Biochemist: The target is a SAM-dependent methyltransferase from Eubacteriales, possibly just one domain of it.

Target sequence: MELSKRMNAVVSMVKKCDTVADIGTDHGYVPVYIIKNGISKKAFACDVNKGPLEKAKTNISNYNCSDFIETRLGSGLSVIKPFEVDTAIIAGMGGMLVIDILKNSKDTVQSLKQLVLQPQLDIDKVRRYIHSIGFKIEDEEMLIDEGKYYTVINAVKGNEKYDRDIDYIFGKCLIDKKSDILKKYAEFMLNKTENIIKNLSENNSESAVNKKNELEIECKFYREVLECL

Starting minibinder: MRPFSEDMIDLVRAVRNGLSRSDFYQRMFEIANDFALFLDSSDFDFIYDLFRQPKISKSEIRVLRNFFGIEDSDEFFDFLQ

In silico complex, binder last:
Amino acid sequence: MELSKRMNAVVSMVKKCDTVADIGTDHGYVPVYIIKNGISKKAFACDVNKGPLEKAKTNISNYNCSDFIETRLGSGLSVIKPFEVDTAIIAGMGGMLVIDILKNSKDTVQSLKQLVLQPQLDIDKVRRYIHSIGFKIEDEEMLIDEGKYYTVINAVKGNEKYDRDIDYIFGKCLIDKKSDILKKYAEFMLNKTENIIKNLSENNSESAVNKKNELEIECKFYREVLECL
Amino acid sequence: MRPFSEDMIDLVRAVRNGLSRSDFYQRMFEIANDFALFLDSSDFDFIYDLFRQPKISKSEIRVLRNFFGIEDSDEFFDFLQ
Repeated sequence: MELSKRMNAVVSMVKKCDTVADIGTDHGYVPVYIIKNGISKKAFACDVNKGPLEKAKTNISNYNCSDFIETRLGSGLSVIKPFEVDTAIIAGMGGMLVIDILKNSKDTVQSLKQLVLQPQLDIDKVRRYIHSIGFKIEDEEMLIDEGKYYTVINAVKGNEKYDRDIDYIFGKCLIDKKSDILKKYAEFMLNKTENIIKNLSENNSESAVNKKNELEIECKFYREVLECL
Repeated sequence: MRPFSEDMIDLVRAVRNGLSRSDFYQRMFEIANDFALFLDSSDFDFIYDLFRQPKISKSEIRVLRNFFGIEDSDEFFDFLQ
């Protein structure tokens, strides 16, 4: 069985444990991989949609994992009881949806040993939120797959707070290990953002001025992080 | 998957016909993901406000080109003009 680069990055962050829940498992490949490689003894393949979950059931059966992987139809972590799993995986979602999933199942989230998160928007807000609920970020990975940048966050129970905004915006773990992918991202975004600012400077509307000011602040963050990479 | 310009033209029309900001965010997120656009939620706010305007200026169209400057976008920008 072959996983995409993104899925490989996600599963590589999962610590060996007894039970994992994969939230939004539209094909079930992650739970199958986890069971087949002995990362956990049991897994839950969870999705809000019947179609993806039926595909997951088929794949689970085809890999002879039906005794170890249970499918659950429902929204987010609502289908998982407190202490039922050690690790929750939430990948391929916008960051505000990730936060909403965690907020709506506080008792279950507090019972987890690990969160493996792959938010695709508002990643800084996700980092701030998990720090606010008693998780620390043990590791991060950033990758490019088919022209898209992805970030995977490995969080465990603990108290942590970062000192700098760039630590939340870009990921302190990625900065500390001098991620080449983060450097490429920040260089690309600095150049792109400077070009947008140039074009906004031709427009005196209130919205253009406000957007320009916002983007100038972002450029300061890109320059700041590049000094650390 | 639909062409970028078709999705964006439909989105502009929907916004001008009263599509909510939250529904716009969901559709813009899907388009940005499908076409690997480097946008965040504050960019979505800015774009939504531009799409609500009955006319989008030449300078605003240049800014939008910076956000969406992908190969298959000319039809969309012709529509905006």

Structural biologist: However plausible they seem, all the structures and binding effects here are computed, not measured.

Biochemist: The first mutant carries S42R, F44I and S59E. Binder S42 hydrogen-bonds to target K211 and E214, F44 grazes L121, and S59 hydrogen-bonds to N203. Is it predicted to outperform the starting design?

Structural biologist: No, it is predicted to underperform badly, so the start remains our working design. No reliable pose emerges. Arginine may crowd a site suited to serine, but any of the swaps could be responsible.

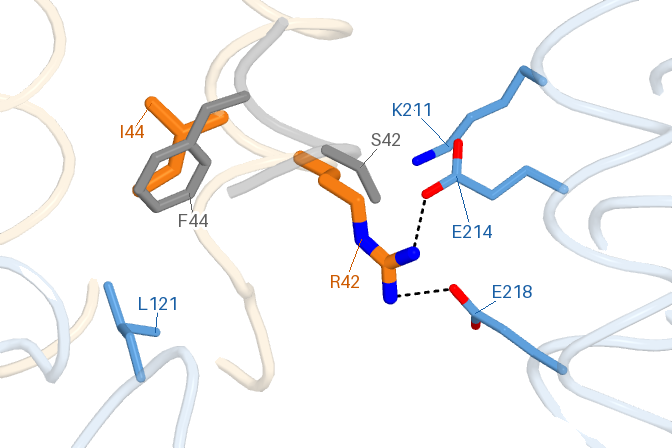
S42R and F44I near target L121, K211, E214 and E218, with old side chains gray, new ones orange and target residues blue. Each close-up shows one of several predicted models, with close polar atoms joined by dashes; the discussion ignores those that don't recur across predictions.

Biochemist: Next come F38W, L39Y and D40E. F38 rests against target Y149, F188 and M189, L39 brushes L121, and D40 lies near the like-charged E218. True or false: predicted binding weakens.

Structural biologist: True, drastically, and the binder cannot be placed with confidence. Enlarging three consecutive loop residues may overfill the space, and glutamate keeps the negative charge.

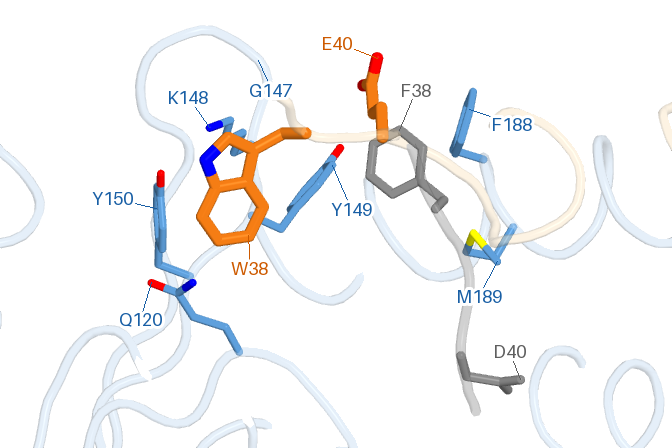
F38W and D40E, laid onto the earlier pose, near target Y149, F188 and M189.

Biochemist: With A36W, F46M and N66D, my colleague expects poorer predicted binding. A36 touches target K148, F46 meets S207 and K211, and N66 contacts I196 and hydrogen-bonds to N199. Do you agree?

Structural biologist: Yes, predicted binding is far poorer. Without a credible pose, I cannot separate the effects of added bulk, a lost ring and a new charge.

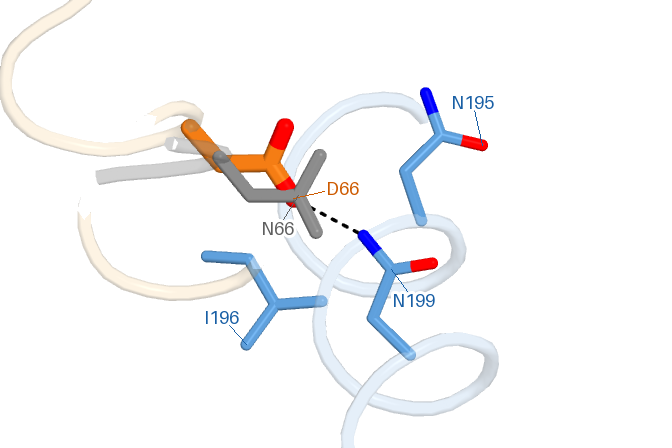
N66D beside target N195, I196 and N199.

Biochemist: Do F29S, N33Q and F38V outperform the working design? F29 lies against target G94, Q120 and L121, N33 hydrogen-bonds to Q120 and K148, and F38 covers Y149, F188 and M189.

Structural biologist: No, they are predicted to perform alike, and we keep the start. S29 only skims L121, but Q33 preserves the hydrogen bonds and V38 meets Y185 and M189. Neither ring seems indispensable in this combination.

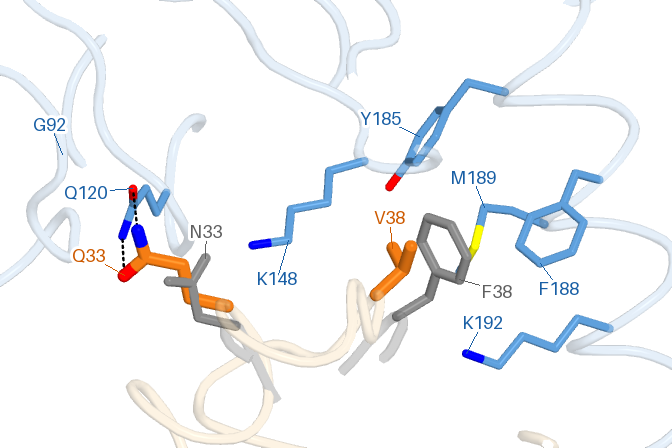
F38V and N33Q near target Q120, K148, Y185 and M189.

Biochemist: Now F38H, F46Y and G69E. F38 occupies that same patch, F46 touches target S207 and K211, and G69 has no steady partner. True or false: the binder is predicted to lose ground.

Structural biologist: False, predicted binding improves, and this becomes the working design. H38 retains the patch, Y46 also reaches L200, and E69 settles against K192, which gains a backbone hydrogen bond with binder F67. An acid beside lysine plausibly helps, though no swap is isolated.

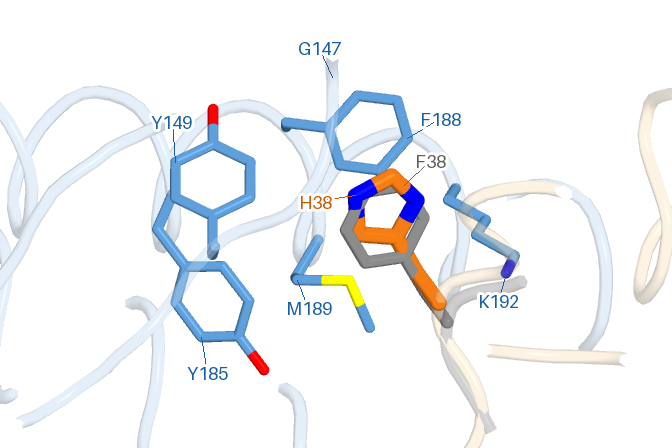
F38H among target Y149, F188, M189 and K192.

Biochemist: My colleague suspects D34F, D40Y and E69P weaken predicted binding. D34 grazes target K148, D40 sits near E218, and E69 leans on K192. What is your view?

Structural biologist: The prediction agrees, by a wide margin. F34 still only grazes K148, while Y40 hydrogen-bonds to Y185 and Y222. But P69 leaves K192, and F67 loses its backbone bond there, perhaps outweighing those gains.

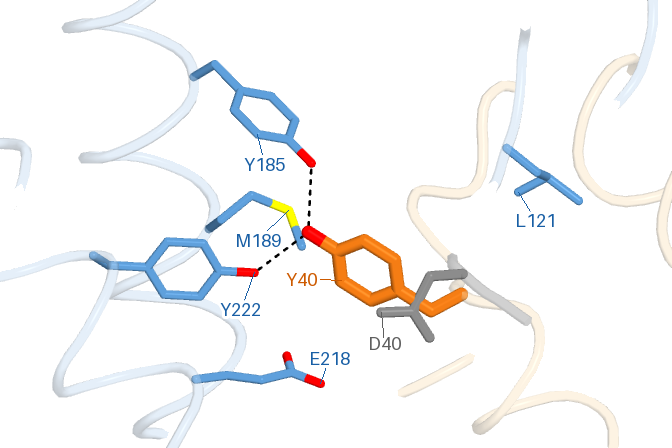
D40Y near target Y185, M189, E218 and Y222.

Biochemist: Does a mutant with N66G and D72N do better? N66 contacts target I196 and N199, while D72 touches nothing consistently.

Structural biologist: Yes, it is predicted to outperform the working design, and both swaps stay. G66 merely brushes K192 and I196, and N72 makes no lasting contact. The contacts don't explain the gain, though a smaller residue at 66 might let the helix seat more comfortably.

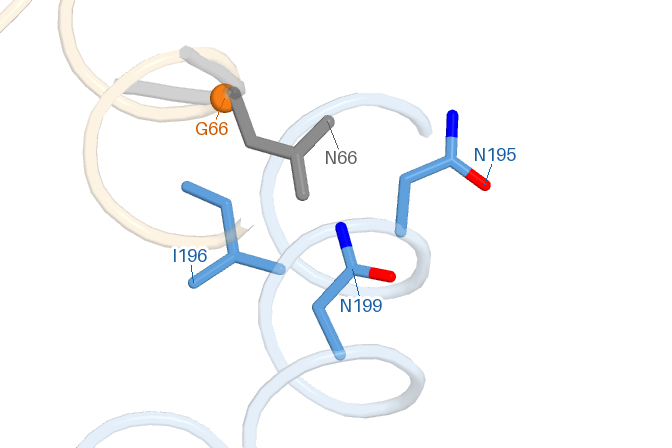
N66G opposite target N195, I196 and N199.

Biochemist: Take S41N, V63Y and F67Q. S41 hydrogen-bonds to target D122, V63 meets N199 and L200, and F67 lies against I196 and K211. True or false: modelled binding suffers.

Structural biologist: True, the predicted binding is weaker. N41 keeps D122, Y63 reaches I196, L200 and K211, and Q67 hydrogen-bonds to K192 but leaves K211. The S42 bond to target E214 and the E69 contact with K192 vanish. Moving the ring from 67 to 63 may disturb the fit.

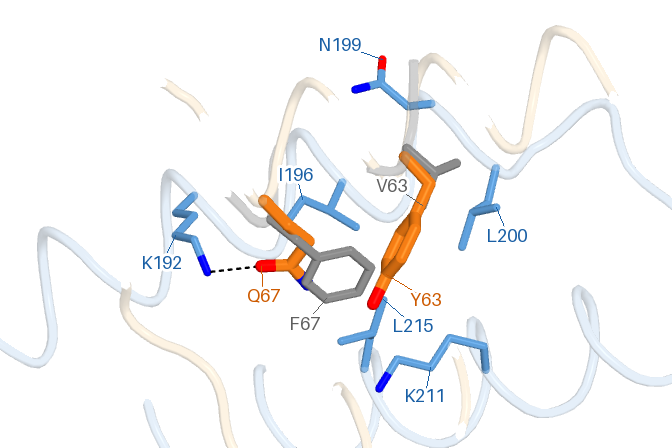
V63Y and F67Q near target K192, I196, L200 and K211.

Biochemist: Is my colleague right that the mutant with H38S, L39V and S57Q is predicted to bind more poorly? H38 covers its patch and hydrogen-bonds to the target G147 backbone, L39 skims L121 and K192, and S57 skims N203.

Structural biologist: Yes, predicted binding is weaker. S38 hardly reaches the patch, V39 only brushes L121, Q57 drifts free, and S42 loses side-chain bonds to K211 and E214. Since valine was tolerated at 38, serine may be too small and polar.

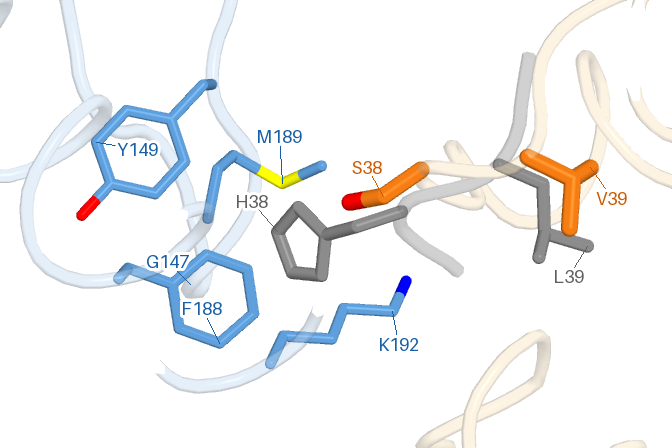
H38S and L39V near target G147, Y149, F188 and M189.

Biochemist: Do S41K, V63I and F67Y beat the working design? The old residues again meet target D122, N199 and L200, and I196 and K211, respectively.

Structural biologist: No, predicted binding falls sharply. I63 preserves its contacts, but K41 loses D122 despite the opposite charge, and Y67 holds only I196. Binder N33 also releases target Q120. Lysine may be too long here, and the tyrosine hydroxyl unwelcome.

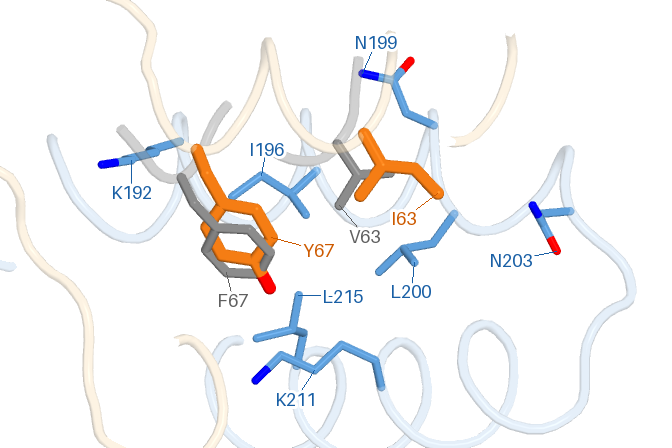
F67Y and V63I near target I196, N199, L200 and K211.

Biochemist: Consider N33D, S42W and D43S. N33 hydrogen-bonds to target Q120 and K148, S42 to K211 and E214, and D43 forms a salt bridge with K211. True or false: computed binding declines.

Structural biologist: True, it is predicted to decline steeply, with no dependable pose. Tryptophan cannot mimic serine's hydroxyl, and removing the acid forfeits the salt bridge, so damage around K211 is a reasonable guess.

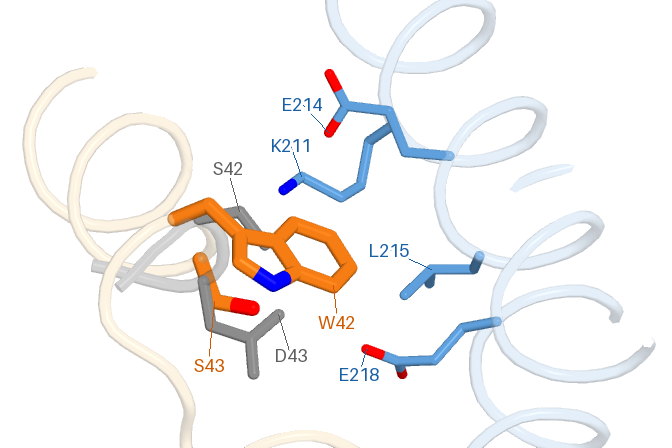
S42W and D43S beside target K211, E214, L215 and E218.

Biochemist: My colleague thinks the mutant with Y25F, D40S and S59V is predicted to bind less well. Y25 has no steady contact, D40 neighbours target E218, and S59 now just brushes E202 and N203. Is that so?

Structural biologist: No, stronger binding is predicted, making this the working design. F25 stays uninvolved, S40 grazes L121, and V59 rests on E202. Serine probably relieves repulsion from E218 without adding bulk, although binder D43 now approaches the like-charged E214.

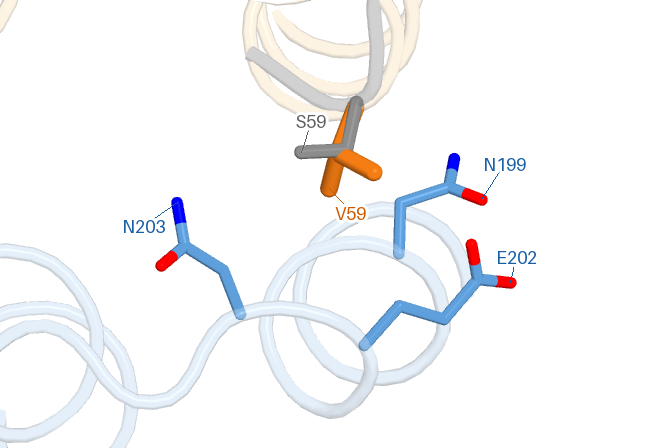
S59V near target N199, E202 and N203.

Biochemist: Do A36Y and G66Y improve on it? A36 touches target K148, and G66 lightly meets K192 and I196.

Structural biologist: No, the mutant is predicted to underperform heavily. Y36 contacts E146 and K148, and Y66 spreads over N195, I196 and N199, yet H38 loses M189. The rings may prop the partners apart, so extra contacts need not mean a better fit.

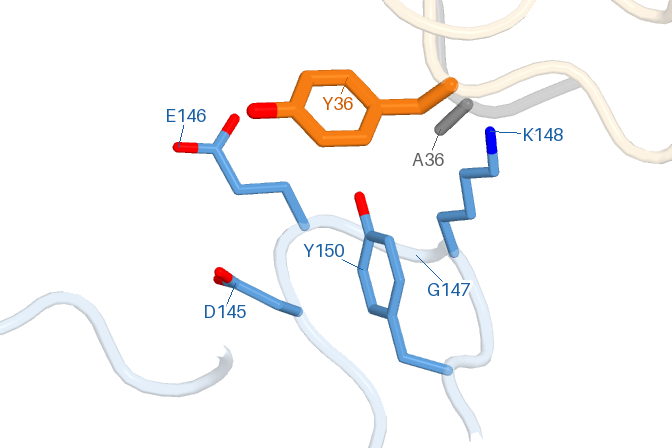
A36Y near target E146, G147 and K148.

Biochemist: Then K58E, E75D and F77L, at positions with no steady target contact. True or false: the binder is no longer predicted to bind as well.

Structural biologist: False, predicted binding is better, and all three carry forward. The new residues stay off the target too. Binder R62 gains a hydrogen bond to N199, while F29 loses M93. Any benefit is presumably indirect, and the contacts don't settle why.

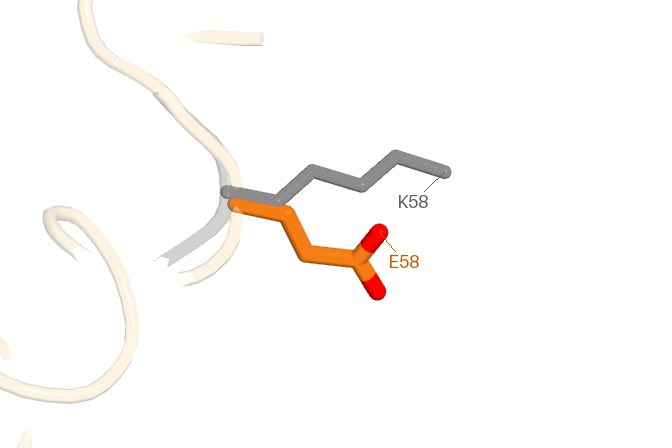
K58E, with no target residue close enough to draw.

Biochemist: My colleague thinks F29Y, E60L and F67L weaken modelled binding. F29 lies on target G94, Q120 and L121, E60 skims N203, and F67 meets I196 and K211. Your opinion?

Structural biologist: The prediction backs your colleague emphatically. Y29 hydrogen-bonds to D122 and the G95 and M96 backbone, but S41 loses D122 and H38 loses G147 and F188. L60 still skims N203, and L67 gives up K211. The hydroxyl may compete with S41, while leucine may underfill the site at 67.

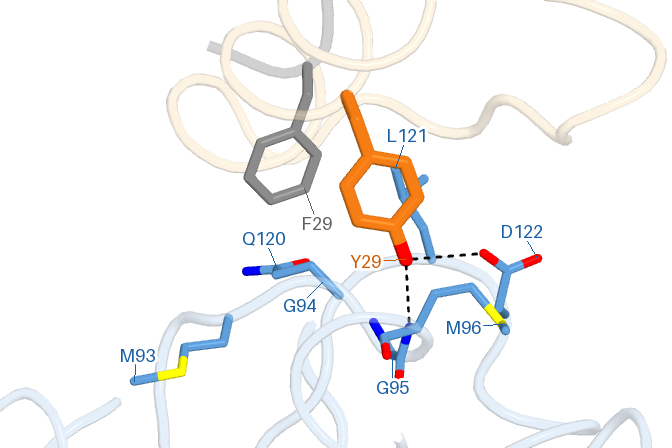
F29Y near target G95, M96, L121 and D122.

Biochemist: Do E60T and E69Y outperform the working design? E60 grazes target N203, and E69 forms a salt bridge with K192.

Structural biologist: No, they are predicted to do far worse. T60 still grazes N203, but Y69 has no steady partner, and binder H38, R62 and F67 lose hydrogen bonds. As with proline there, losing the acid beside K192 is the likely cause.

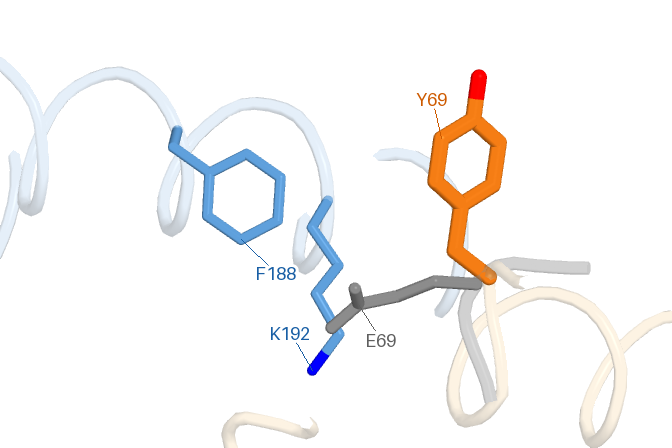
E69Y near target F188 and K192.

Biochemist: Now M8L, R65K and S73E, where the old residues make no lasting target contact. True or false: predicted binding drops.

Structural biologist: False, predicted binding is about the same, so the working design stands. The new side chains also stay clear, which probably explains it, although binder F44 now rests against target L121.

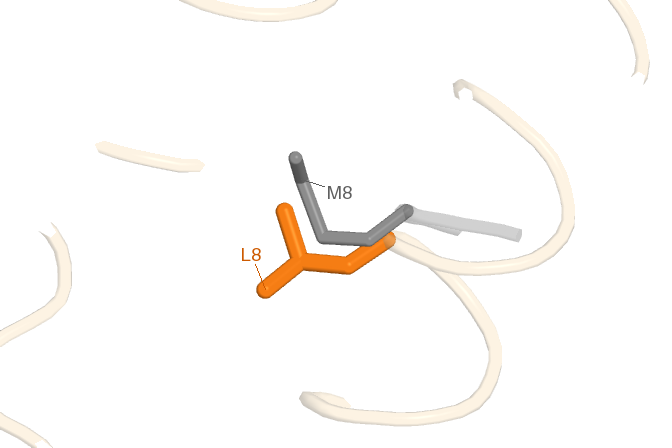
M8L, with no target residue near enough to draw.

Biochemist: Which design is best overall?

Structural biologist: The one combining Y25F, F38H, D40S, F46Y, K58E, S59V, N66G, G69E, D72N, E75D and F77L. It has a confidently modelled interface and is predicted to bind far better than the start.

Final sequence: MRPFSEDMIDLVRAVRNGLSRSDFFQRMFEIANDFALHLSSSDFDYIYDLFRQPKISEVEIRVLRGFFEIENSDDFLDFLQ

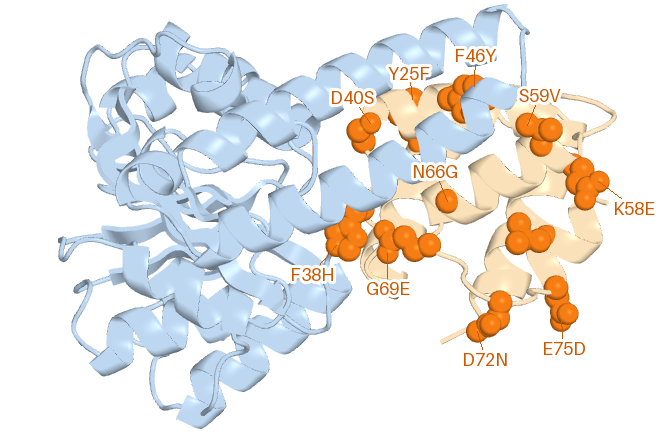
The final complex, target pale blue and binder pale orange, with side chains that differ from the start as orange spheres.

Biochemist: What does this target want from a binder?

Structural biologist: The swaps came in groups, so single preferences are inferences. The predictions favor a moderate side chain such as histidine at binder 38, against target Y149, F188 and M189. They favor F67, V63 and Y46 along the helical surface around target I196, L200 and K211, with F29 against L121.

The preferred polar partners are small hydroxyls at binder 41 and 42 for target D122, K211 and E214, and an amide at 33 for Q120. Charges pair up too: binder D43 with target K211, R62 with E202, and E69 with K192.

The predictions suggest keeping 36 and 66 small, and 40 small and neutral near target E218. They argue against bulk at 41 and 42, replacing F67 or E69, and gaining contacts at the expense of established ones.